Q: The target is a lipoate--protein ligase from a Candidatus Bathyarchaeota archaeon: MKIRALDLLKGGKKLGRAVYKVKGGKLIKVQLTSEDKKIKSIKIMGDFFLHPEEVIDDIEQTLEGHLLDEQELSRLIREVLASKKAVSLGVSPEDFARCIMMAGEKNE

The starting design is a 91-residue minibinder: MKYRKITAEELLKILKELAEKGEGEIVLPAYLSKDIKVYLRIIVDEDGIRVYVYSDRGGLPLVVRSDKDEEFLESLSKSIIEVIEYIIKQQ

Modelled complex:
């Protein structure tokens, strides 16, 4: 009877995190949960700078529900940055996607 | 007017102190000259550290969301210095 809650957590949801050191010394940290190879929740941190303030939240929200596919994640991140006319210092969409894939593999 | 330029070492000490407290917000001058003033607004909470870098000359504030782990604080302190220099050069 309590096993249902545990089964839901173990049966489908995976927890992952990674820290990726970008060429040039910047750090990205990703924590995510995934289910059926799709991102359920994601948090992105690092020592990279962005403008405007909300864009990192926009990236996180956009990625929810998408497959852990490096090329597609990079494309989605690039589109969010372009749509917000964002400035990103120190990291690229490809850098974000690489770290996300590392976190999704859960052997980091 | 007093000239001021924060060092990465000073900044790291401030970040470590704020991270140990776990919550807080400070504003401090990072670079002061007759031509431009650059400020930092540093906010710490349970989720991490957020730093805004902005100047009195206007322009777009730049924002980072960082982890509180020491490795991130060391990297962040250097990155903030780089962003301050970036802002100064744009003026």

How does it sit on the target?

A: Every structure and binding effect described here is computed, not measured. The binder's fourth strand pairs with the target's backbone, Val63 with target Leu50 and Arg65 with target Gly46. Its second helix lies across target Lys26, Leu27 and Asp47, and side chains from both strand and helix meet target Phe49.

Q: Tell me whether p.Val63Thr/p.Leu73Ile leaves the binder binding better or worse than at the start.

A: Better, by prediction, so this becomes the working design. Thr63 keeps valine's backbone pairing with target Leu50 and its contact with target Glu53, and adds a hydrogen bond to Leu50's backbone. Binder position 73 has no steady target contact either way. The new bond is a plausible cause, though the swaps are not separated.

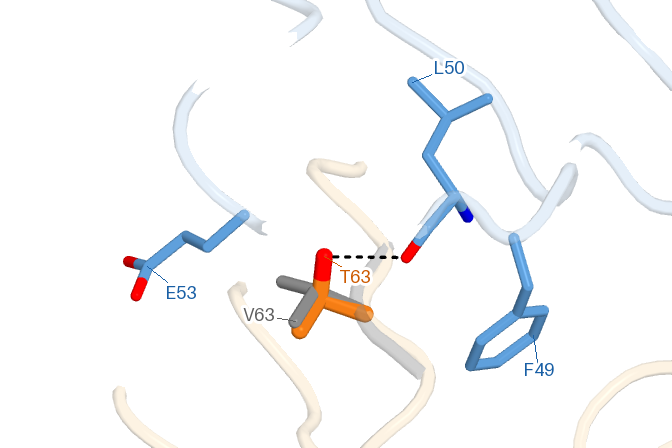
The p.Val63Thr swap, old side chain gray and new orange, with target Phe49, Leu50 and Glu53 in blue. Only one of the repeated predictions is pictured each time, with dashes for its possible hydrogen bonds; the text counts only contacts that most of the models share.

Q: What's p.Arg65Tyr/p.Phe72Trp likely to do to binding?

A: Likely diminish it greatly. Binder Arg65 forms salt bridges with target Asp57 and Glu60 and rests on Ile56, while binder Phe72 nestles among target Val19, Leu27, Lys29 and Gly46. The variant cannot be placed reliably, so its contacts are unknown, and it is dropped.

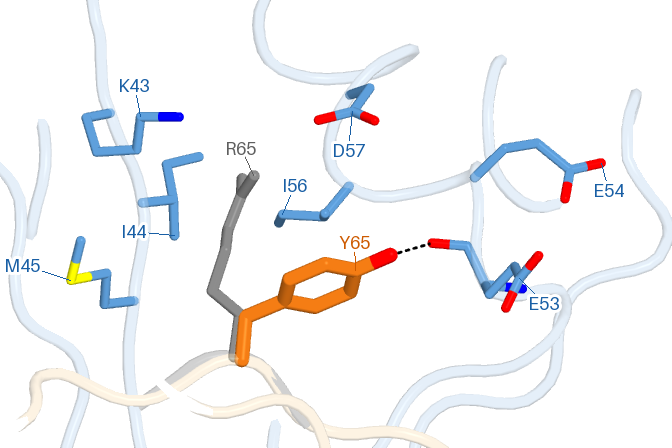
The p.Arg65Tyr swap with target Lys43, Ile56 and Asp57.

Q: Does p.Arg65Val/p.Phe72Tyr bind less well than the working design?

A: Yes, far less well in prediction, again with no dependable pose. Valine cannot replace arginine's salt bridges, and tyrosine brings a hydroxyl to a largely nonpolar contact. Either could be responsible, and neither is kept.

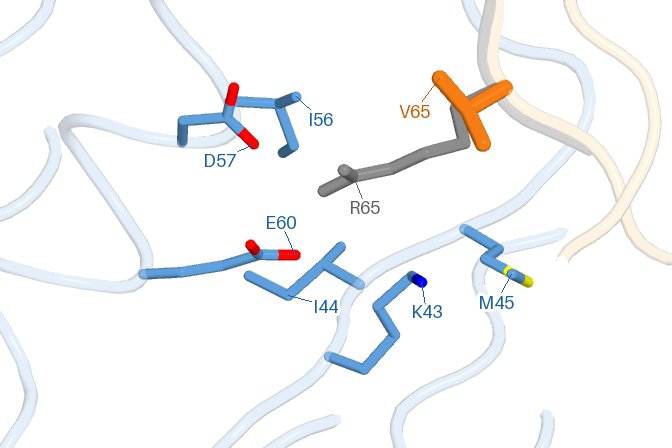
The p.Arg65Val swap with target Ile56, Asp57 and Glu60.

Q: Is p.Leu62Glu/p.Ile80Val worse at binding?

A: Yes, it is predicted to be far worse. Binder Leu62 lies against target Phe49 and Leu89; glutamate touches Phe49 and His51 instead. Val80 still reaches Phe49, but binder Leu76 no longer does, and Thr63 loses its hydrogen bonds to target Leu50. A charge in this greasy patch may unsettle the strand pairing. The working design stands.

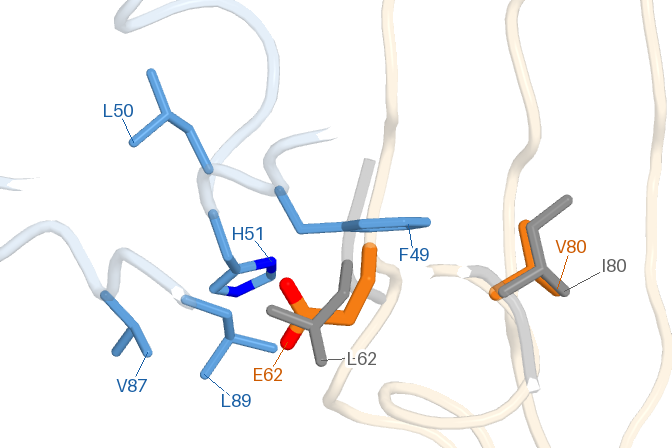
The p.Leu62Glu/p.Ile80Val swaps with target Phe49, His51 and Leu89.

Q: Is the interaction likely to be reinforced by p.Leu62Phe/p.Leu76Asn?

A: No, likely undermined severely, so both are discarded. Phe62 keeps leucine's partners and adds target His51 and Val87, but Asn76 retains only target Asp47, giving up Phe49. Neighboring contacts shift too. The bulkier ring or the polar asparagine may be at fault; touching more residues need not mean fitting better.

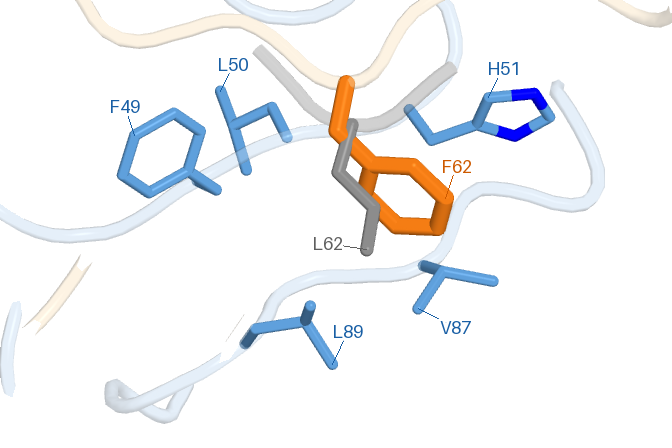
The p.Leu62Phe swap with target Phe49, His51, Val87 and Leu89.

Q: Should p.Leu60Phe be considered a gain-of-binding variant?

A: No, predicted binding is about neutral, and Leu60 stays. Either side chain in this binder loop leans on target His51, so the ring seems to offer nothing extra.

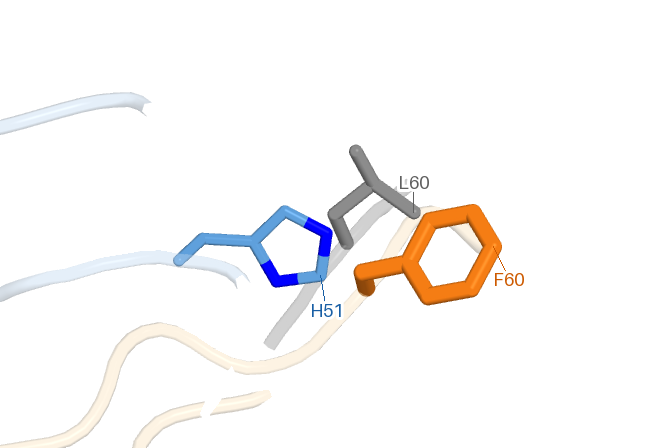
The p.Leu60Phe swap with target His51.

Q: Tell me whether p.Asp47Arg/p.Arg65Gln leaves binding better or worse.

A: Far worse, as modelled, and it is set aside. The binder's residue 47 only grazes target Met45, before and after. Gln65 preserves the backbone bond to target Gly46 but loses the packing on Ile56 and the salt bridges to Asp57 and Glu60. That suggests arginine's reach and charge matter, although the accompanying swap may contribute.

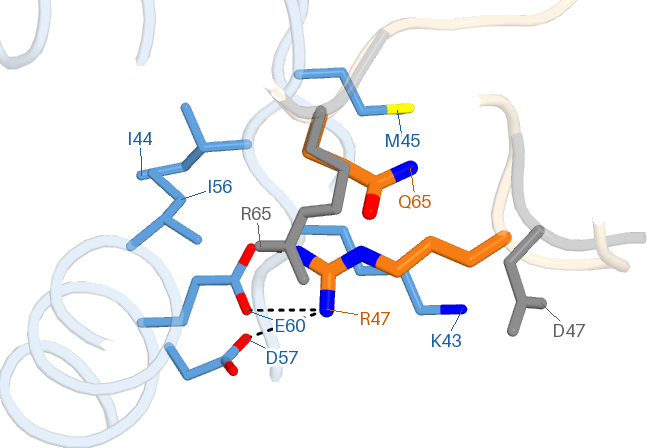
The p.Asp47Arg/p.Arg65Gln swaps with target Met45, Ile56, Asp57 and Glu60.

Q: What's p.Ser79Arg/p.Ile80Met likely to do?

A: Likely diminish binding, so it is not adopted. Binder Ser79 hydrogen-bonds to target Lys26 and Asp47. Arginine makes a salt bridge with that aspartate and bonds to target Gly25's backbone, but brings positive charge near Lys26, which may outweigh those additions. Met80 contacts target Phe49 as isoleucine does, and its share is unclear.

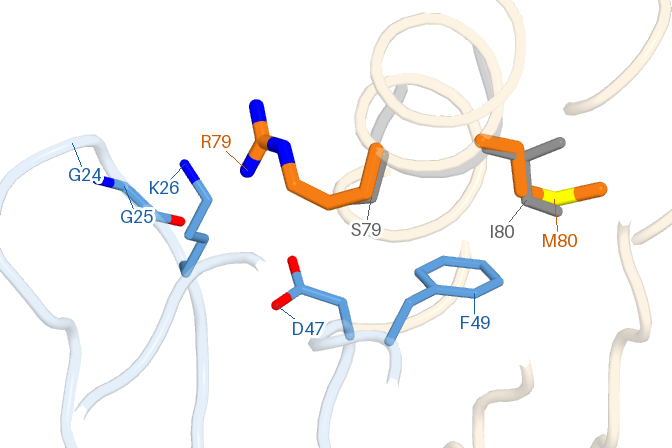
The p.Ser79Arg/p.Ile80Met swaps with target Gly25, Lys26, Asp47 and Phe49.

Q: Does p.Leu60Ile/p.Ile80Val bind less well than the working design?

A: Yes, it is expected to bind far less well, and is dropped. Ile60 still meets target His51 and Val80 still meets target Phe49, while Thr63 loses its side-chain bond to target Leu50. Both rounds with Val80 fare badly, hinting that valine is too short, but the contacts hardly explain so large a fall.

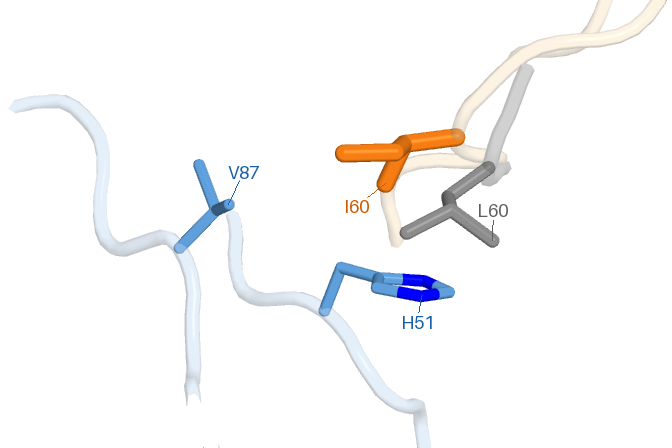
The p.Leu60Ile swap with target His51 and Val87.

Q: Is p.Thr63Ser worse at binding?

A: No, it is computed to be about equivalent, and Thr63 remains. Serine gives up packing against target Glu53 but keeps the hydrogen bonds to target Leu50. The hydroxyl therefore appears more useful here than threonine's methyl group.

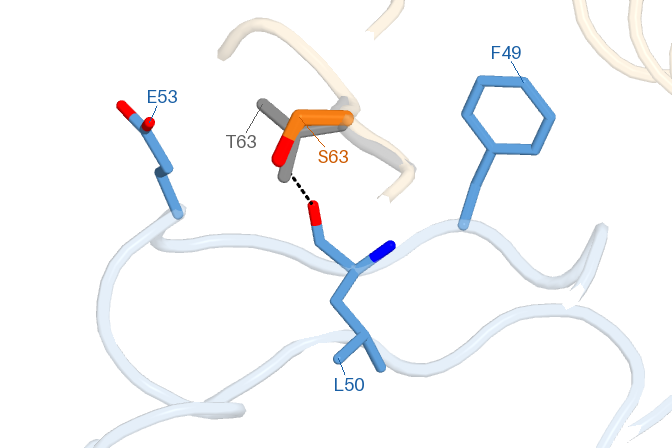
The p.Thr63Ser swap with target Phe49, Leu50 and Glu53.

Q: Is p.Val64Trp/p.Arg65Phe likely to reinforce the interaction?

A: No, likely to undermine it badly, and no trustworthy pose emerges. Binder Val64 fits against target Asp47, Phe48 and Phe49, where tryptophan may be too large, and phenylalanine cannot supply Arg65's salt bridges. Neither is carried forward.

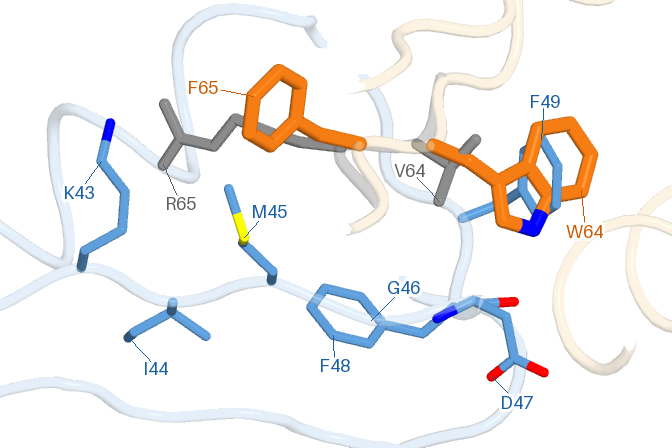
The p.Val64Trp/p.Arg65Phe variant laid onto the working design's pose, with target Lys43, Met45, Asp47 and Phe49.

Q: Should p.Leu60Ser/p.Val64Leu count as a gain of binding?

A: No, it is a large predicted loss and is rejected. Serine may give up Leu60's packing on target His51, and leucine at 64 may crowd the strand against target Asp47 through Phe49. Without a reliable placement, both ideas are conjecture.

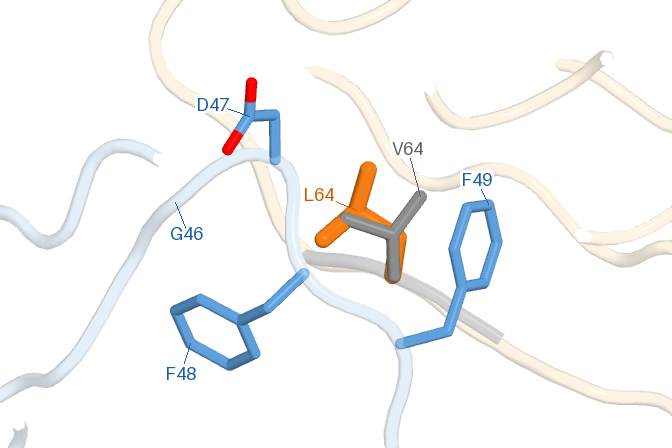
The p.Val64Leu swap with target Asp47, Phe48 and Phe49.

Q: Tell me whether binding is better or worse with p.Asp47Tyr/p.Ser66Asn.

A: Worse, by prediction, so nothing changes. Binder position 47 still just brushes target Met45. Ser66 scarcely meets the target, whereas asparagine presses on target Gly46 and Asp47 and bonds to the latter's backbone. Binder Thr63 loses contact with target Glu53, but the contacts give no clear explanation.

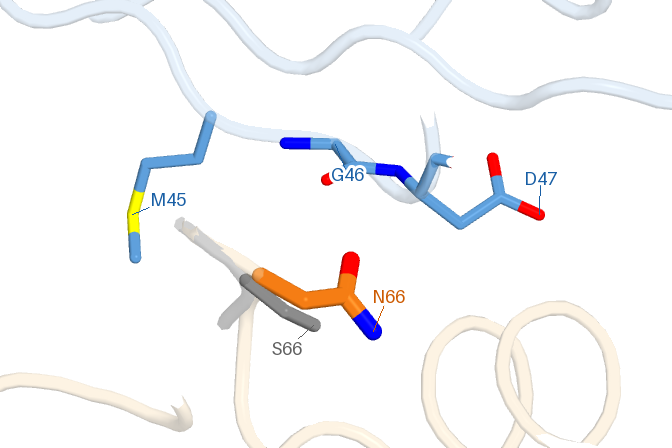
The p.Ser66Asn swap with target Met45, Gly46 and Asp47.

Q: What's p.Glu82Arg likely to do to binding?

A: Likely diminish it. Binder Glu82 forms a salt bridge with target Lys26, and arginine puts a like charge there instead. As this swap comes alone, trading attraction for repulsion is the natural reading. Glu82 stays.

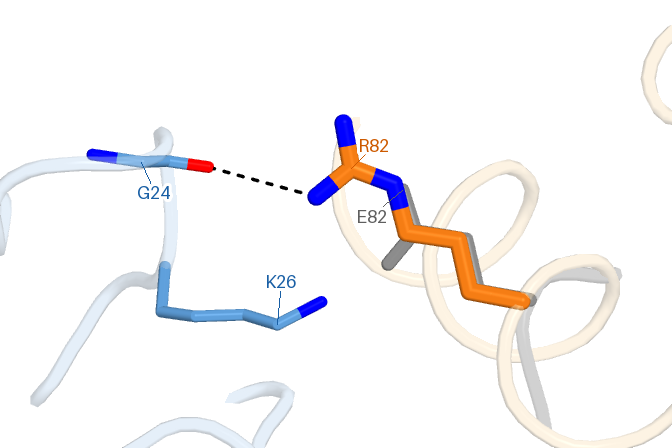
The p.Glu82Arg swap with target Gly24 and Lys26.

Q: Does p.Val64Thr/p.Ile80Arg bind less well?

A: Yes, far less well as modelled, with no credible pose, so it is discarded. Binder Val64 and Ile80 both touch target Phe49. A hydroxyl and a charge probably suit that ring's surroundings poorly, though their effects cannot be told apart.

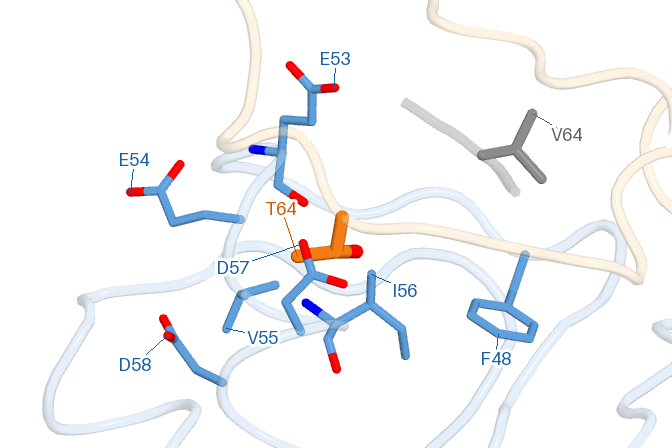
The p.Val64Thr swap, with the variant laid onto the working design's pose, and target Phe48, Glu53 and Ile56.

Q: Is p.Leu62Phe/p.Ser79Asp worse at binding than the working design?

A: Yes, far worse in prediction, and neither swap is kept. Phe62 again adds target His51 and Val87, while binder Pro61 again loses its backbone bond to His51. Asp79 trades serine's hydrogen bonds for a salt bridge to target Lys26, but sits near the negative target Asp47. Repulsion, a displaced loop or both may be responsible.

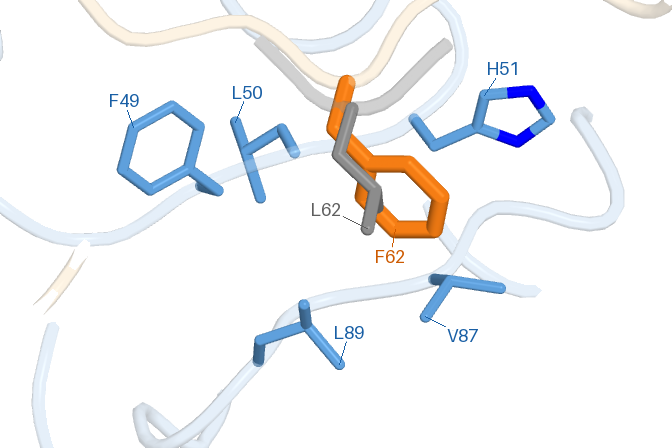
The p.Leu62Phe swap with target Phe49, His51, Val87 and Leu89.

Q: Is the interaction likely to be reinforced by p.Val83Ala?

A: Yes, likely reinforced, and this becomes the working design. Alanine keeps valine's contact with target Phe49, and binder Val51 and Ser79 now reach that ring too. The smaller side chain may let the binder settle more closely around it.

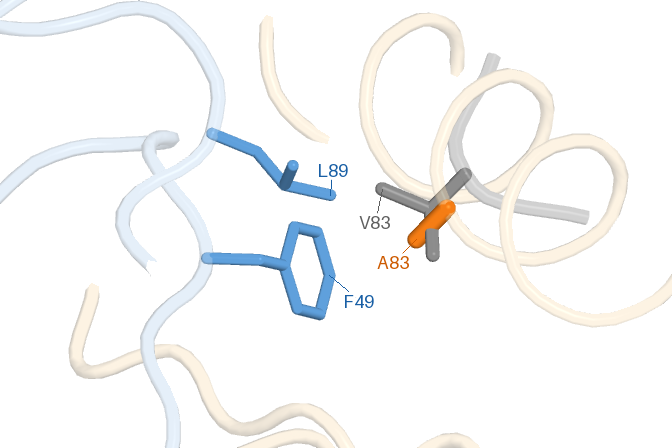
The p.Val83Ala swap with target Phe49 and Leu89.

Q: Should p.Pro61Glu/p.Val64Ala be considered a gain-of-binding variant?

A: Yes, it is predicted to gain binding, and both swaps are kept. Glu61 preserves the backbone bond to target His51, but loses proline's packing there and approaches the like-charged target Glu53. Ala64 retains target Phe49 while letting go of Asp47 and Phe48, and binder Ser79 shifts its packing from Phe49 to target Lys26. These contacts do not explain the gain; less crowding along the strand is one possibility.

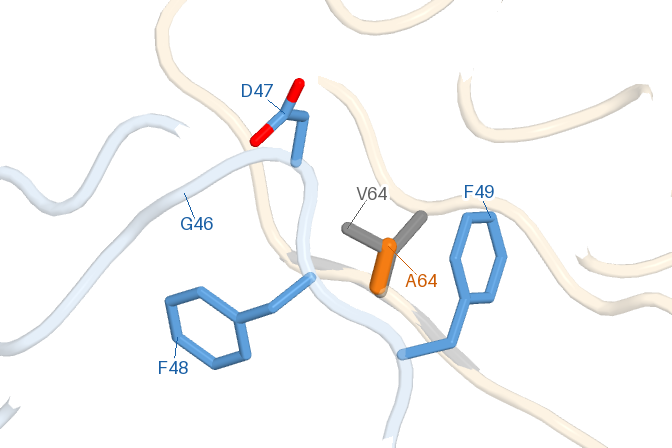
The p.Val64Ala swap with target Asp47, Phe48 and Phe49.

Q: Which design comes out best overall?

A: The one carrying p.Pro61Glu/p.Val63Thr/p.Val64Ala/p.Leu73Ile/p.Val83Ala, predicted to bind far better than the start: MKYRKITAEELLKILKELAEKGEGEIVLPAYLSKDIKVYLRIIVDEDGIRVYVYSDRGGLELTARSDKDEEFIESLSKSIIEAIEYIIKQQ

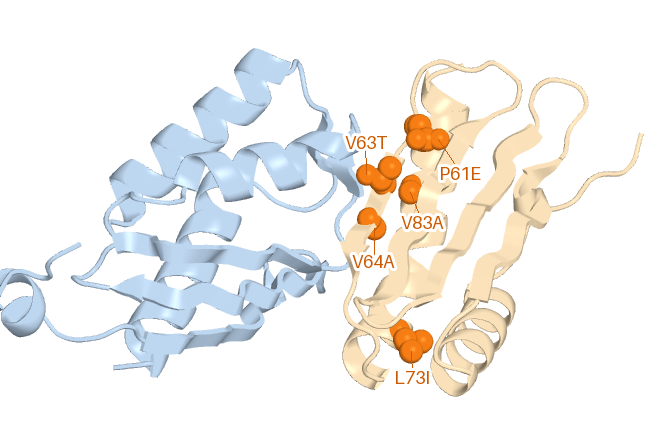
The final complex, target pale blue and binder pale orange, with side chains that differ from the start as orange spheres.

Q: What does this target want from a binder?

A: The predictions favor a strand paired with the backbone of target Gly46 and Leu50, with a small hydroxyl side chain at binder position 63 and arginine at 65 reaching target Asp57 and Glu60. Every variant lacking that arginine does far worse, though each carries another swap.

They also favor a nonpolar cradle for target Phe49, with binder Leu62, Leu76 and Ile80 retained and alanine at 83. Alanine fits at 64 as well, at least alongside Glu61. Along the helix, the best design keeps Phe72 against target Val19 and Leu27, a neutral Ser79 between the opposite charges of target Lys26 and Asp47, and an acidic Glu82 facing that lysine. Binder position 60 accepts leucine or phenylalanine.

The predictions argue against positive charge at binder position 82. Less certainly, since the evidence comes from paired swaps, they argue against either charge at 79, extra bulk at 62 or 64, and polar side chains in the cradle around target Phe49.